The target is a BolA-like protein from Basidiomycota: MSDSAAASGSGSITASIKHKLTSSLQPTKLEVRNDSAKHAHHAAMVAQGGGSGETHFFVEITSPAFEGKTQIARHRQINTLLSDEFDRGLHALSIRARTPAEQAKAEAAAVP

The starting binder is a nanobody: QVQLQESGGGLVQAGGSLRLSCAASGHTFSLAVMGWFRQAPGKEREFVGAIILFDDRTSYADSVKDRFTISRDNAKNTVYLEMNNLKPEDTAVYYCAATEALLREPRGESDYNYWGQGTQVTVSS

Backbone model:
Amino acid sequence: MSDSAAASGSGSITASIKHKLTSSLQPTKLEVRNDSAKHAHHAAMVAQGGGSGETHFFVEITSPAFEGKTQIARHRQINTLLSDEFDRGLHALSIRARTPAEQAKAEAAAVP
Amino acid sequence: QVQLQESGGGLVQAGGSLRLSCAASGHTFSLAVMGWFRQAPGKEREFVGAIILFDDRTSYADSVKDRFTISRDNAKNTVYLEMNNLKPEDTAVYYCAATEALLREPRGESDYNYWGQGTQVTVSS
């Protein structure tokens, strides 16, 4: 079913982000997208010594843990949670962090 | 979605000081990093400095370290570049830039997706 030894021990930055955000923030929605390929042209020209191919991510997360927190506070919390991933090669993390109420409002506004 | 407007550029004598402002408008609540870049005539655009908005940490290019300071107004979405002890080699168009991404290192211009039109700084000898 799952390869818990590989996921827990070595992992991809993708797996590590998913694990930490799920366990710490109990999200009702979590999307983790590896966008590194969109930046590969510049990364390949600059990083001649190599890279992980896991440098640029987009995260969409909905969690009640963000209730009462400003966007700055949410950014600080996520930065702290993922400090090891930044040390391991995560370069850029784009975030959409919402409460469930904010998510519901955004979905209602998207209806034509 | 986000608009950036620089102001405060002009002509100044070597050794003088100048303060640039960058006002952000639009959907600014999701911005994570704001930075300054400059482009001198005939040269590539280069990093000057940046501020990480969630903790006010700043980073500077070596060439301007100890002479330039970045700060922001807590009540407004405005970032400042205080330039002191200006030299003729600081002559450039200065650009404000911003991104919604958390960055490990804020020095790469390709990581910024909002840009101002630039303001000219000219330092006469």
């Amino acid at each position: 079913m799952s390869d818990s030894a590989a996921a827990s021990g070595s992992g991809s930055i993708t797996a590590s982000i998913k694990h930490k955000l799920t366990s710490s923030l109990q999200p009702t929605k979590l999307e983790v997208r590896n966008d590194s390929a969109k930046h590969a042209h510049h990364a390949a020209m600059v990083a001649q010594g190599g890279g992980s191919g896991e440098t640029h991510f987009f995260v969409e997360i909905t969690s009640p843990a963000f209730e009462g927190k400003t966007q700055i506070a949410r950014h600080r919390q996520i930065n702290t949670l993922l400090s090891d991933e930044f040390d391991r090669g995560l370069h850029a993390l784009s975030i959409r962090a919402r409460t469930p109420a904010e998510q519901a409002k955004a979905e209602a506004a998207a209806v034509p | 979605q986000v608009q950036l407007q620089e102001s405060g550029g002009g002509l100044v004598q070597a050794g003088g000081s100048l303060r640039l402002s960058c006002a952000a408008s639009g959907h600014t609540f999701s911005l994570a990093v704001m930075g300054w870049f400059r482009q001198a005539p005939g040269k590539e655009r280069e990093f000057v400095g940046a501020i990480i908005l969630f903790d006010d940490r700043t980073s500077y290019a070596d060439s301007v370290k100890d002479r330039f300071t970045i700060s922001r107004d807590n009540a407004k979405n405005t970032v400042y570049l205080e330039m002191n002890n200006l030299k003729p080699e600081d002559t450039a168009v200065y650009y404000c830039a911003a991104t919604e991404a958390l960055l490990r290192e804020p020095r790469g211009e390709s990581d910024y997706n909002y840009w101002g039109q630039g303001t000219q700084v000219t330092v006469s000898s």

The site spans the target's helical Q71, I72, H75, R76, I78, N79, F86 and D87, strand residues H56 and A92 to I95, and loop residues H42, L90 and H91. Numbering runs sequentially along each chain, without an antibody scheme, and every replacement is in the binder. All structures and changes in binding here are predicted, not measured.

## Trial 1: F54Q

Does binding survive F54Q intact?

Prediction: No, it weakens greatly. In CDR2, F54 rests against the target's I72, H75, R76 and N79, with a backbone hydrogen bond to R76. Glutamine leaves no reliable pose, suggesting that this helical surface favors a flat ring over a flexible amide.

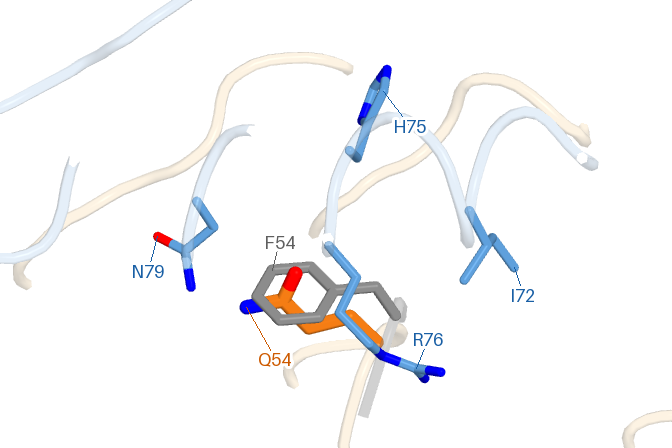
F54Q beside target I72, H75, R76 and N79, with the old side chain gray, the new one orange and target residues blue. These views use one predicted model apiece and draw its polar contacts as dashes; the text counts only contacts that most of the models share.

## Trial 2: A32Q and F54Y

What would you anticipate from A32Q with F54Y?

Prediction: A steep decline. A32, in CDR1, only grazes the target's H75. Glutamine adds bulk there while tyrosine adds a hydroxyl to ring 54. The complex cannot be placed confidently, and either change could be responsible.

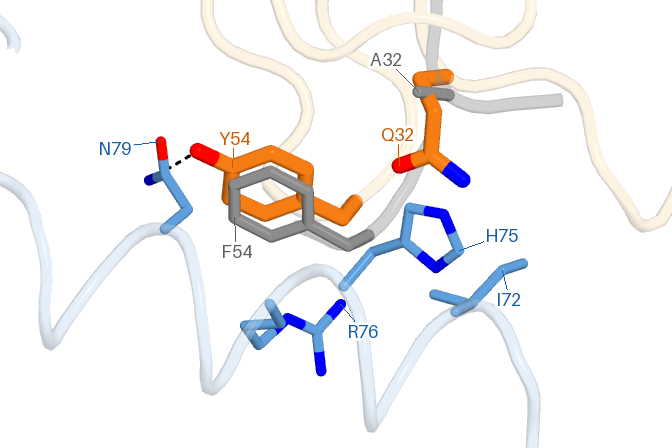
F54Y and A32Q with target I72, H75, R76 and N79.

## Trial 3: S30F

Does S30F bind better or worse than the best design so far?

Prediction: About the same. CDR1's serine skims the target's H75, whereas phenylalanine lies against Q71, I72 and H75. But the binder's F54 loses I72 and H75, so the rings may simply trade contacts. S30 stays.

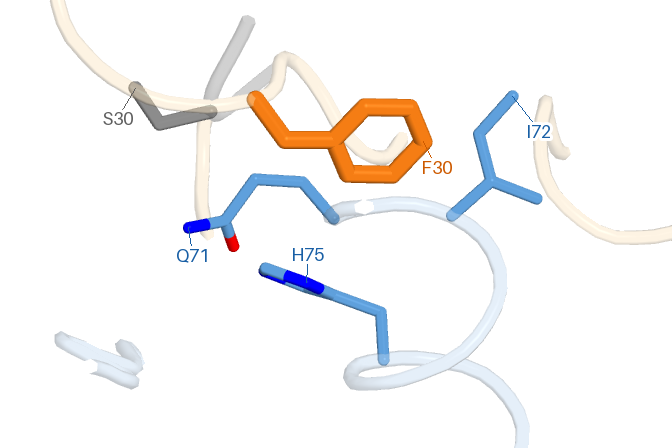
S30F with target Q71, I72 and H75.

## Trial 4: A101N and R104L

Do A101N and R104L disrupt association?

Prediction: Yes, severely. In CDR3, A101 brushes the target's A92 to S94. R104 packs against target F86 and H91, hydrogen-bonds to both backbones and forms a salt bridge with D87. Leucine lacks arginine's polar tip, but asparagine may also contribute to the loss of a dependable pose.

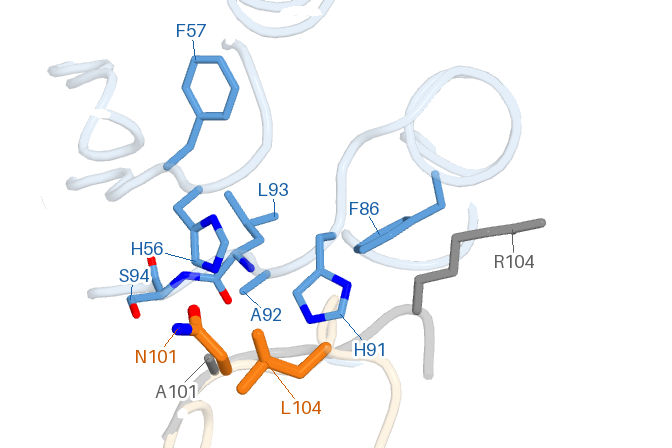
R104L and A101N laid onto the earlier pose, with target residues including F86, H91 and A92 to S94.

## Trial 5: A32V and R104I

Does binding withstand A32V with R104I?

Prediction: No, it falls sharply, and the pose is uncertain. Valine enlarges the binder's small residue near target H75, while isoleucine cannot reproduce arginine's side-chain bonds to target F86 and D87. Their effects cannot be separated.

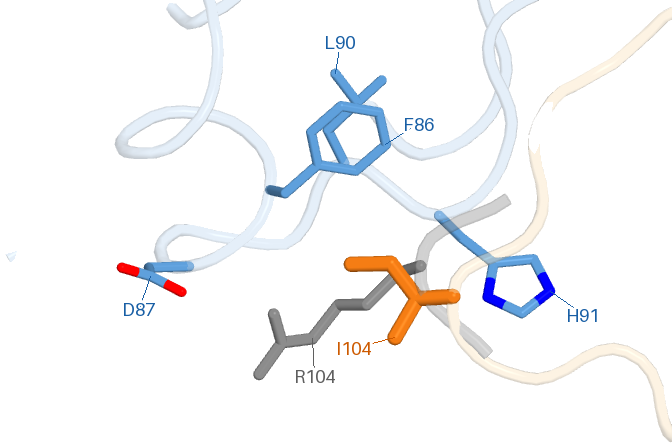
R104I with target F86, D87, L90 and H91.

## Trial 6: A101M and R104P

What would you expect of A101M with R104P?

Prediction: A large decline, with no trustworthy pose. Methionine lengthens residue 101 beside the target's strand. Proline stiffens CDR3 and lacks a backbone NH, which could upset the pairing with target H91, though neither replacement is isolated.

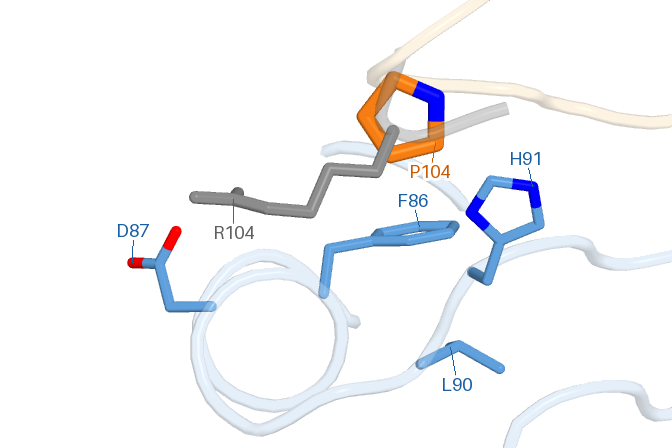
R104P with target F86, D87, L90 and H91.

## Trial 7: A32S and R104V

Is the A32S, R104V variant a better or worse binder?

Prediction: Much worse, with no settled pose. Serine is a modest change near target H75, so suspicion falls on valine, a short, branched substitute for the arginine that reaches target F86 and D87. That remains an inference.

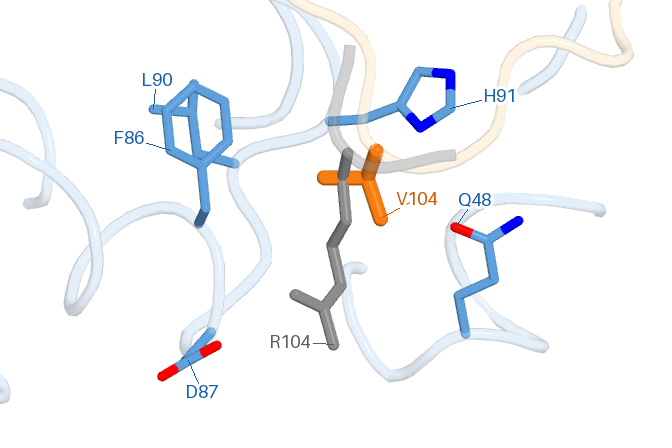
R104V with target Q48, F86, D87, L90 and H91.

## Trial 8: L103Y

Does L103Y disturb association?

Prediction: Yes, badly. CDR3's L103 sits against the target's A92, and tyrosine gives no credible pose. A long, rigid ring may not fit here, between the binder's two backbone links to the target. After these trials, the starting design remains the best design so far.

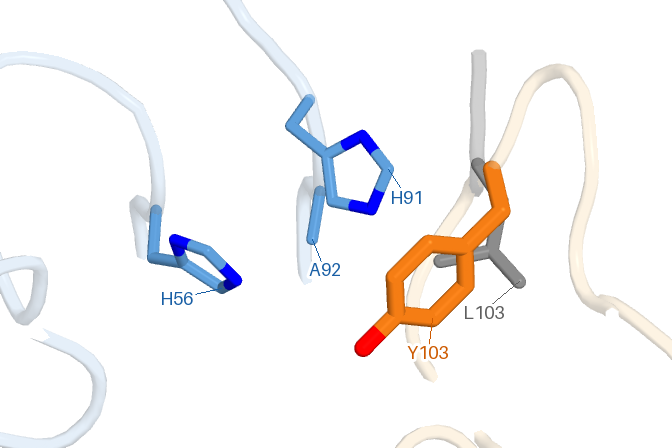
L103Y with target H56, H91 and A92.

## Trial 9: F29E

Does binding survive F29E?

Prediction: Yes, and it improves. Both residues at this CDR1 position lean on the target's Q71. A carboxylate may suit that polar neighbor better than a phenyl ring, but the contacts alone do not explain the gain. E29 is carried forward.

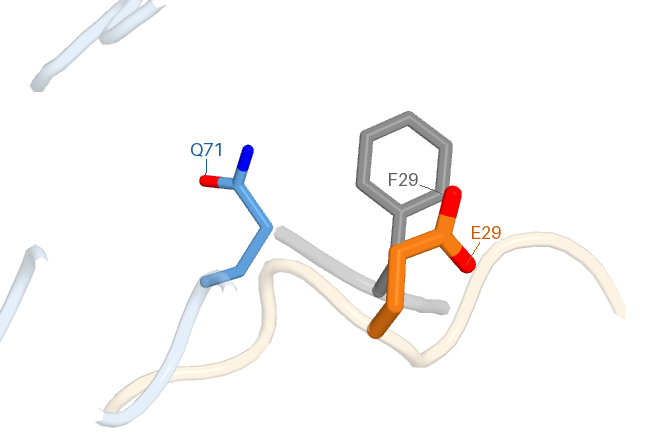
F29E with target Q71.

## Trial 10: R104H

If you tried R104H, what would you anticipate?

Prediction: Essentially no change. Histidine keeps the packing on target F86 and H91 and the backbone pairing with H91, losing the hydrogen bond to F86. The best design so far already lacks the salt bridge to target D87. Packing and backbone pairing therefore seem to matter more than charge. R104 stays.

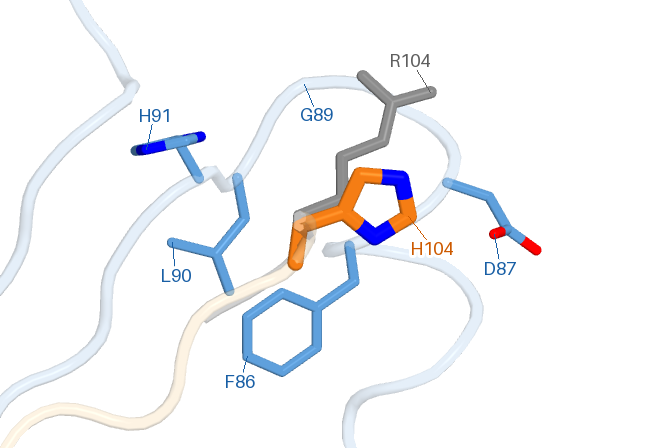
R104H with target F86, D87, G89, L90 and H91.

## Trial 11: S30K and F54W

Does S30K with F54W bind better or worse?

Prediction: Far worse. Lysine, like serine, hardly meets the target's Q71 and H75. Tryptophan keeps the contacts with target R76 and N79 and adds I72 and H75, which F54 no longer covers in the best design so far. These contacts do not explain the drop, and both replacements are discarded.

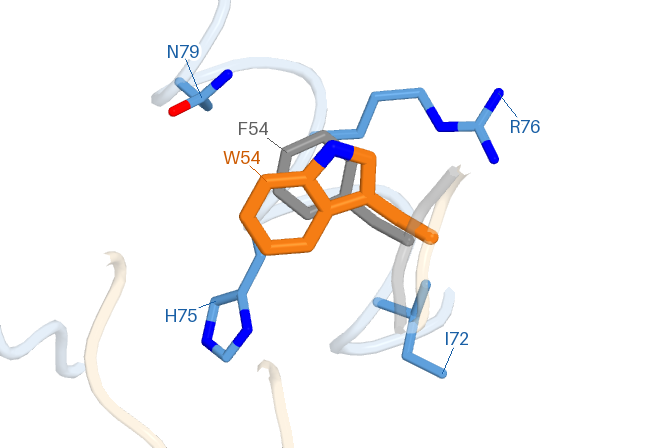
F54W with target I72, H75, R76 and N79.

## Trial 12: L102Y and R104W

Do L102Y and R104W disrupt association?

Prediction: Yes, drastically. CDR3's L102 nestles among the target's H75, N79, L93 and I95 and pairs with the L93 backbone. Large rings there and beside target F86 may crowd the loop. With no reliable pose, the cause is unresolved.

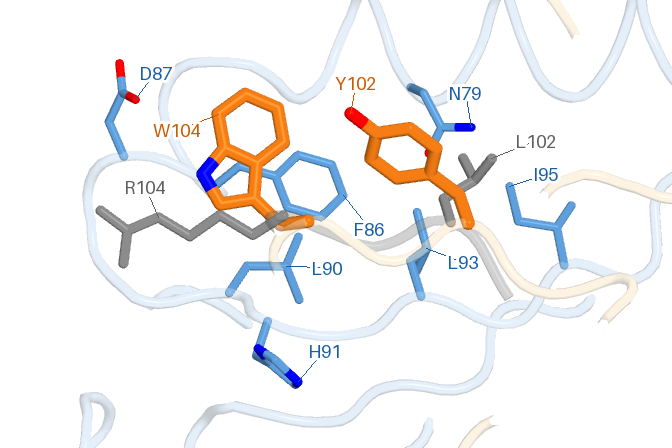
L102Y and R104W with target residues including N79, F86, H91, L93 and I95.

## Trial 13: S30F and F54Y

Does binding hold up under S30F with F54Y?

Prediction: Yes, and it improves. F30 packs against the target's Q71 and R96, where serine made only glancing contact with Q71 and H75. Y54 keeps target R76 and N79, including the backbone bond, and adds H75. The rings may now cover complementary surfaces.

S30F alone was neutral before E29 arrived, so credit stays with the pair, and both are carried forward. Tyrosine's fit here also casts suspicion on A32Q in trial 2.

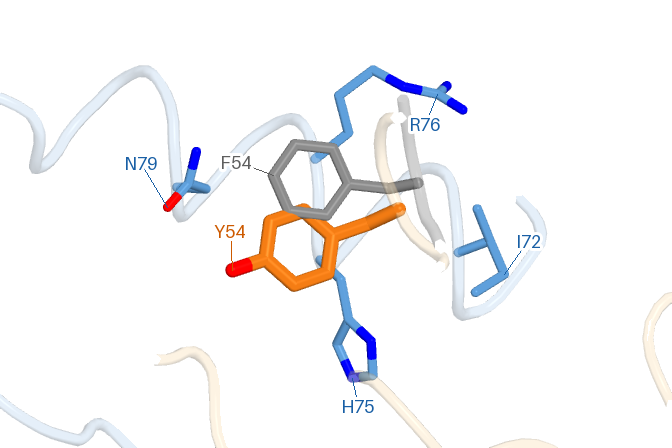
F54Y with target I72, H75, R76 and N79.

## Trial 14: F30K and A32Q

What would you anticipate from F30K with A32Q?

Prediction: A steep decline, with no convincing pose. Lysine removes the ring lying against target Q71 and R96 and may put positive charge near that arginine. Glutamine adds bulk near target H75. Each has appeared in an earlier unfavorable pair, but never alone.

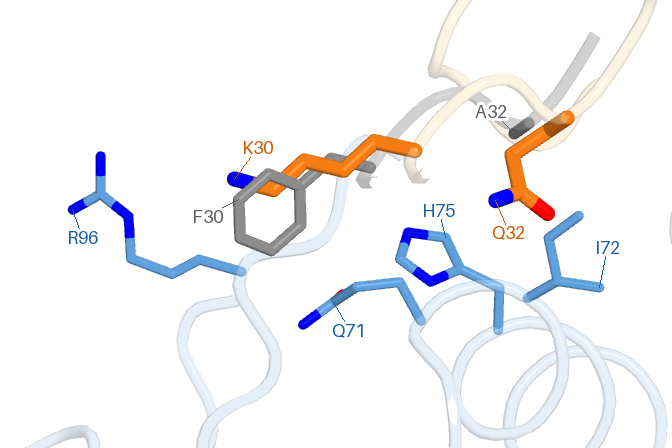
F30K and A32Q with target Q71, I72, H75 and R96.

## Trial 15: D111N

Is D111N better or worse than the best design so far?

Prediction: Much worse. Both residues at this CDR3 position hydrogen-bond to the target's H91, and the binder's Y54 even gains contact with target I72 and a hydrogen bond to N79. The contacts do not account for the loss. The negative charge may matter near the target's histidines, so D111 stays.

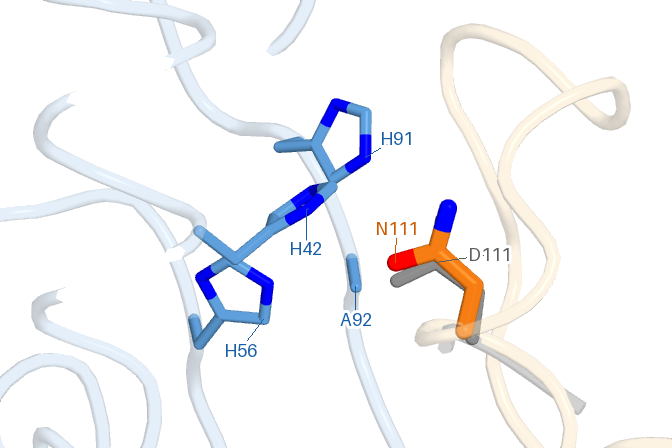
D111N with target H42, H56, H91 and A92.

## Trial 16: L31V

Does L31V interfere with association?

Prediction: No, it is essentially unaffected. CDR1's L31 just brushes the target's I72 and H75, and valine brushes only I72, while the binder's E29 loses target Q71. This position appears peripheral, and L31 stays.

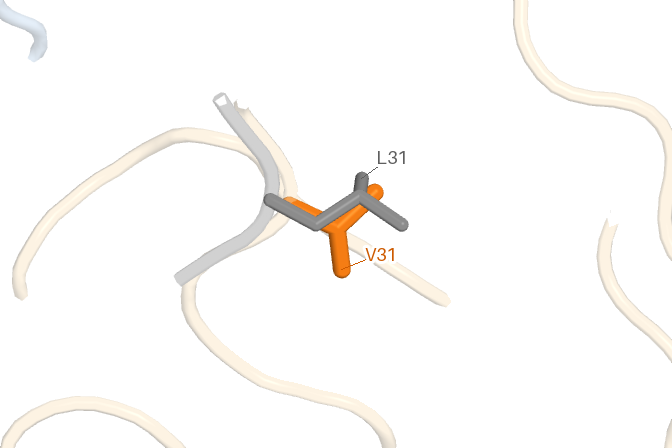
L31V, with no target residue near enough to draw.

## Trial 17: A32N and D111E

Does binding come through A32N and D111E intact?

Prediction: No, it weakens greatly. N32 packs against and hydrogen-bonds to target H75, and E111 does both with target H56 and H91. The binder's Y54 gains target I72 and a hydrogen bond to N79, and R104 regains its salt bridge to D87.

However, the binder's Y54 and L102 both lose target H75, and R104 stops packing on H91. The new polar contacts may displace more valuable packing. Neither replacement is kept.

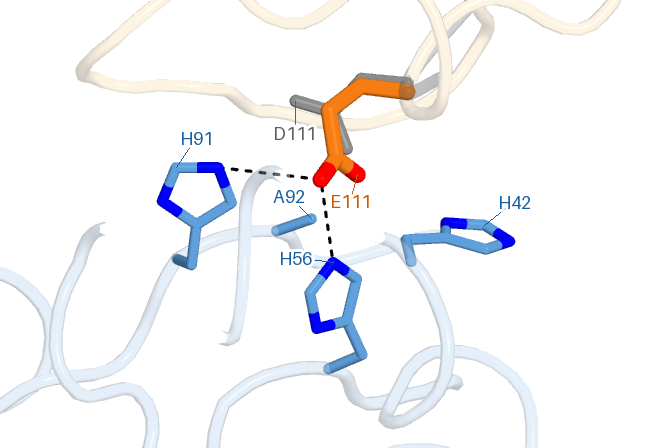
D111E with target H42, H56, H91 and A92.

## Trial 18: D55I and A101L

What would you expect from D55I with A101L?

Prediction: An improvement. In CDR2, isoleucine only skims the target's N79, as aspartate did. L101 packs against target S94, which alanine scarcely reached. The binder's E29 loses target Q71, and its E100 loses a salt bridge to target R96. Closer strand packing could explain the gain, as could removing the charge at 55. Both replacements are kept.

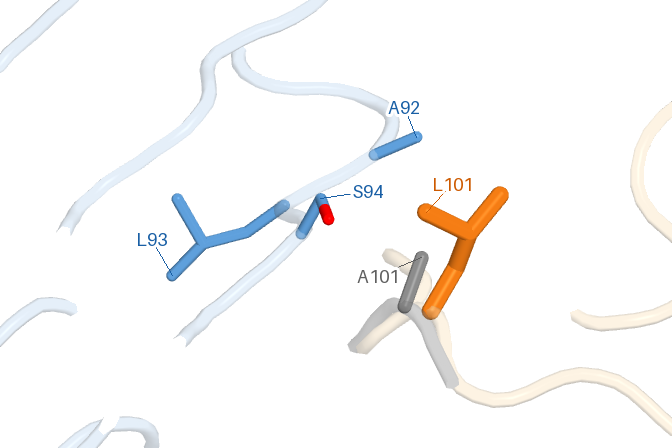
A101L with target A92, L93 and S94.

## What this target favors

The best design overall carries F29E, S30F, F54Y, D55I and A101L. It has a confidently modelled interface and is predicted to bind far better than the start.

Its sequence is: QVQLQESGGGLVQAGGSLRLSCAASGHTEFLAVMGWFRQAPGKEREFVGAIILYIDRTSYADSVKDRFTISRDNAKNTVYLEMNNLKPEDTAVYYCAATELLLREPRGESDYNYWGQGTQVTVSS

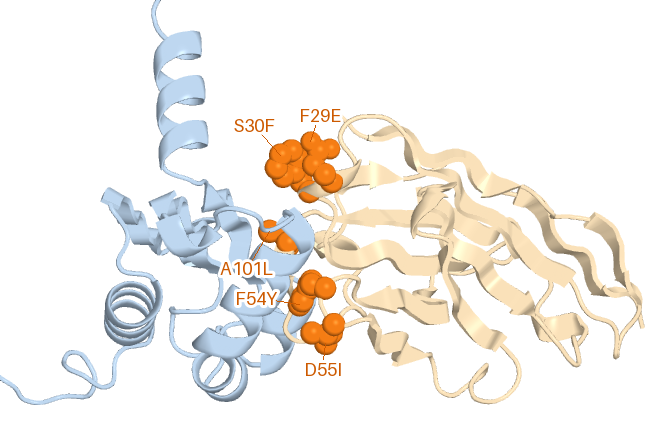
The final complex, with the target pale blue, the binder pale orange and side chains that differ from the start as orange spheres.

Along the target's Q71 to N79 helix, the predictions favor aromatic rings at binder positions 30 and 54, best as phenylalanine and tyrosine together. Glutamate is preferred to phenylalanine at 29, although its contact with target Q71 does not persist.

Along the target's strand, they favor leucines at binder positions 101 to 103, with L102 reaching between helix and strand and pairing with the L93 backbone. L101 is supported only together with I55. Binder position 104 is best served by arginine or histidine, packing on target F86 and H91 and pairing with the H91 backbone. Position 111 favors aspartate beside target H91.

The predictions argue against glutamine at 54, tyrosine at 103 and asparagine at 111, each tested alone. Evidence from pairs adds caution about replacing A32, lysine at 30, tryptophan at 54, tyrosine at 102, glutamate at 111 and hydrophobic residues at 104. Extra contacts do not guarantee better predicted binding, so check what each new one displaces.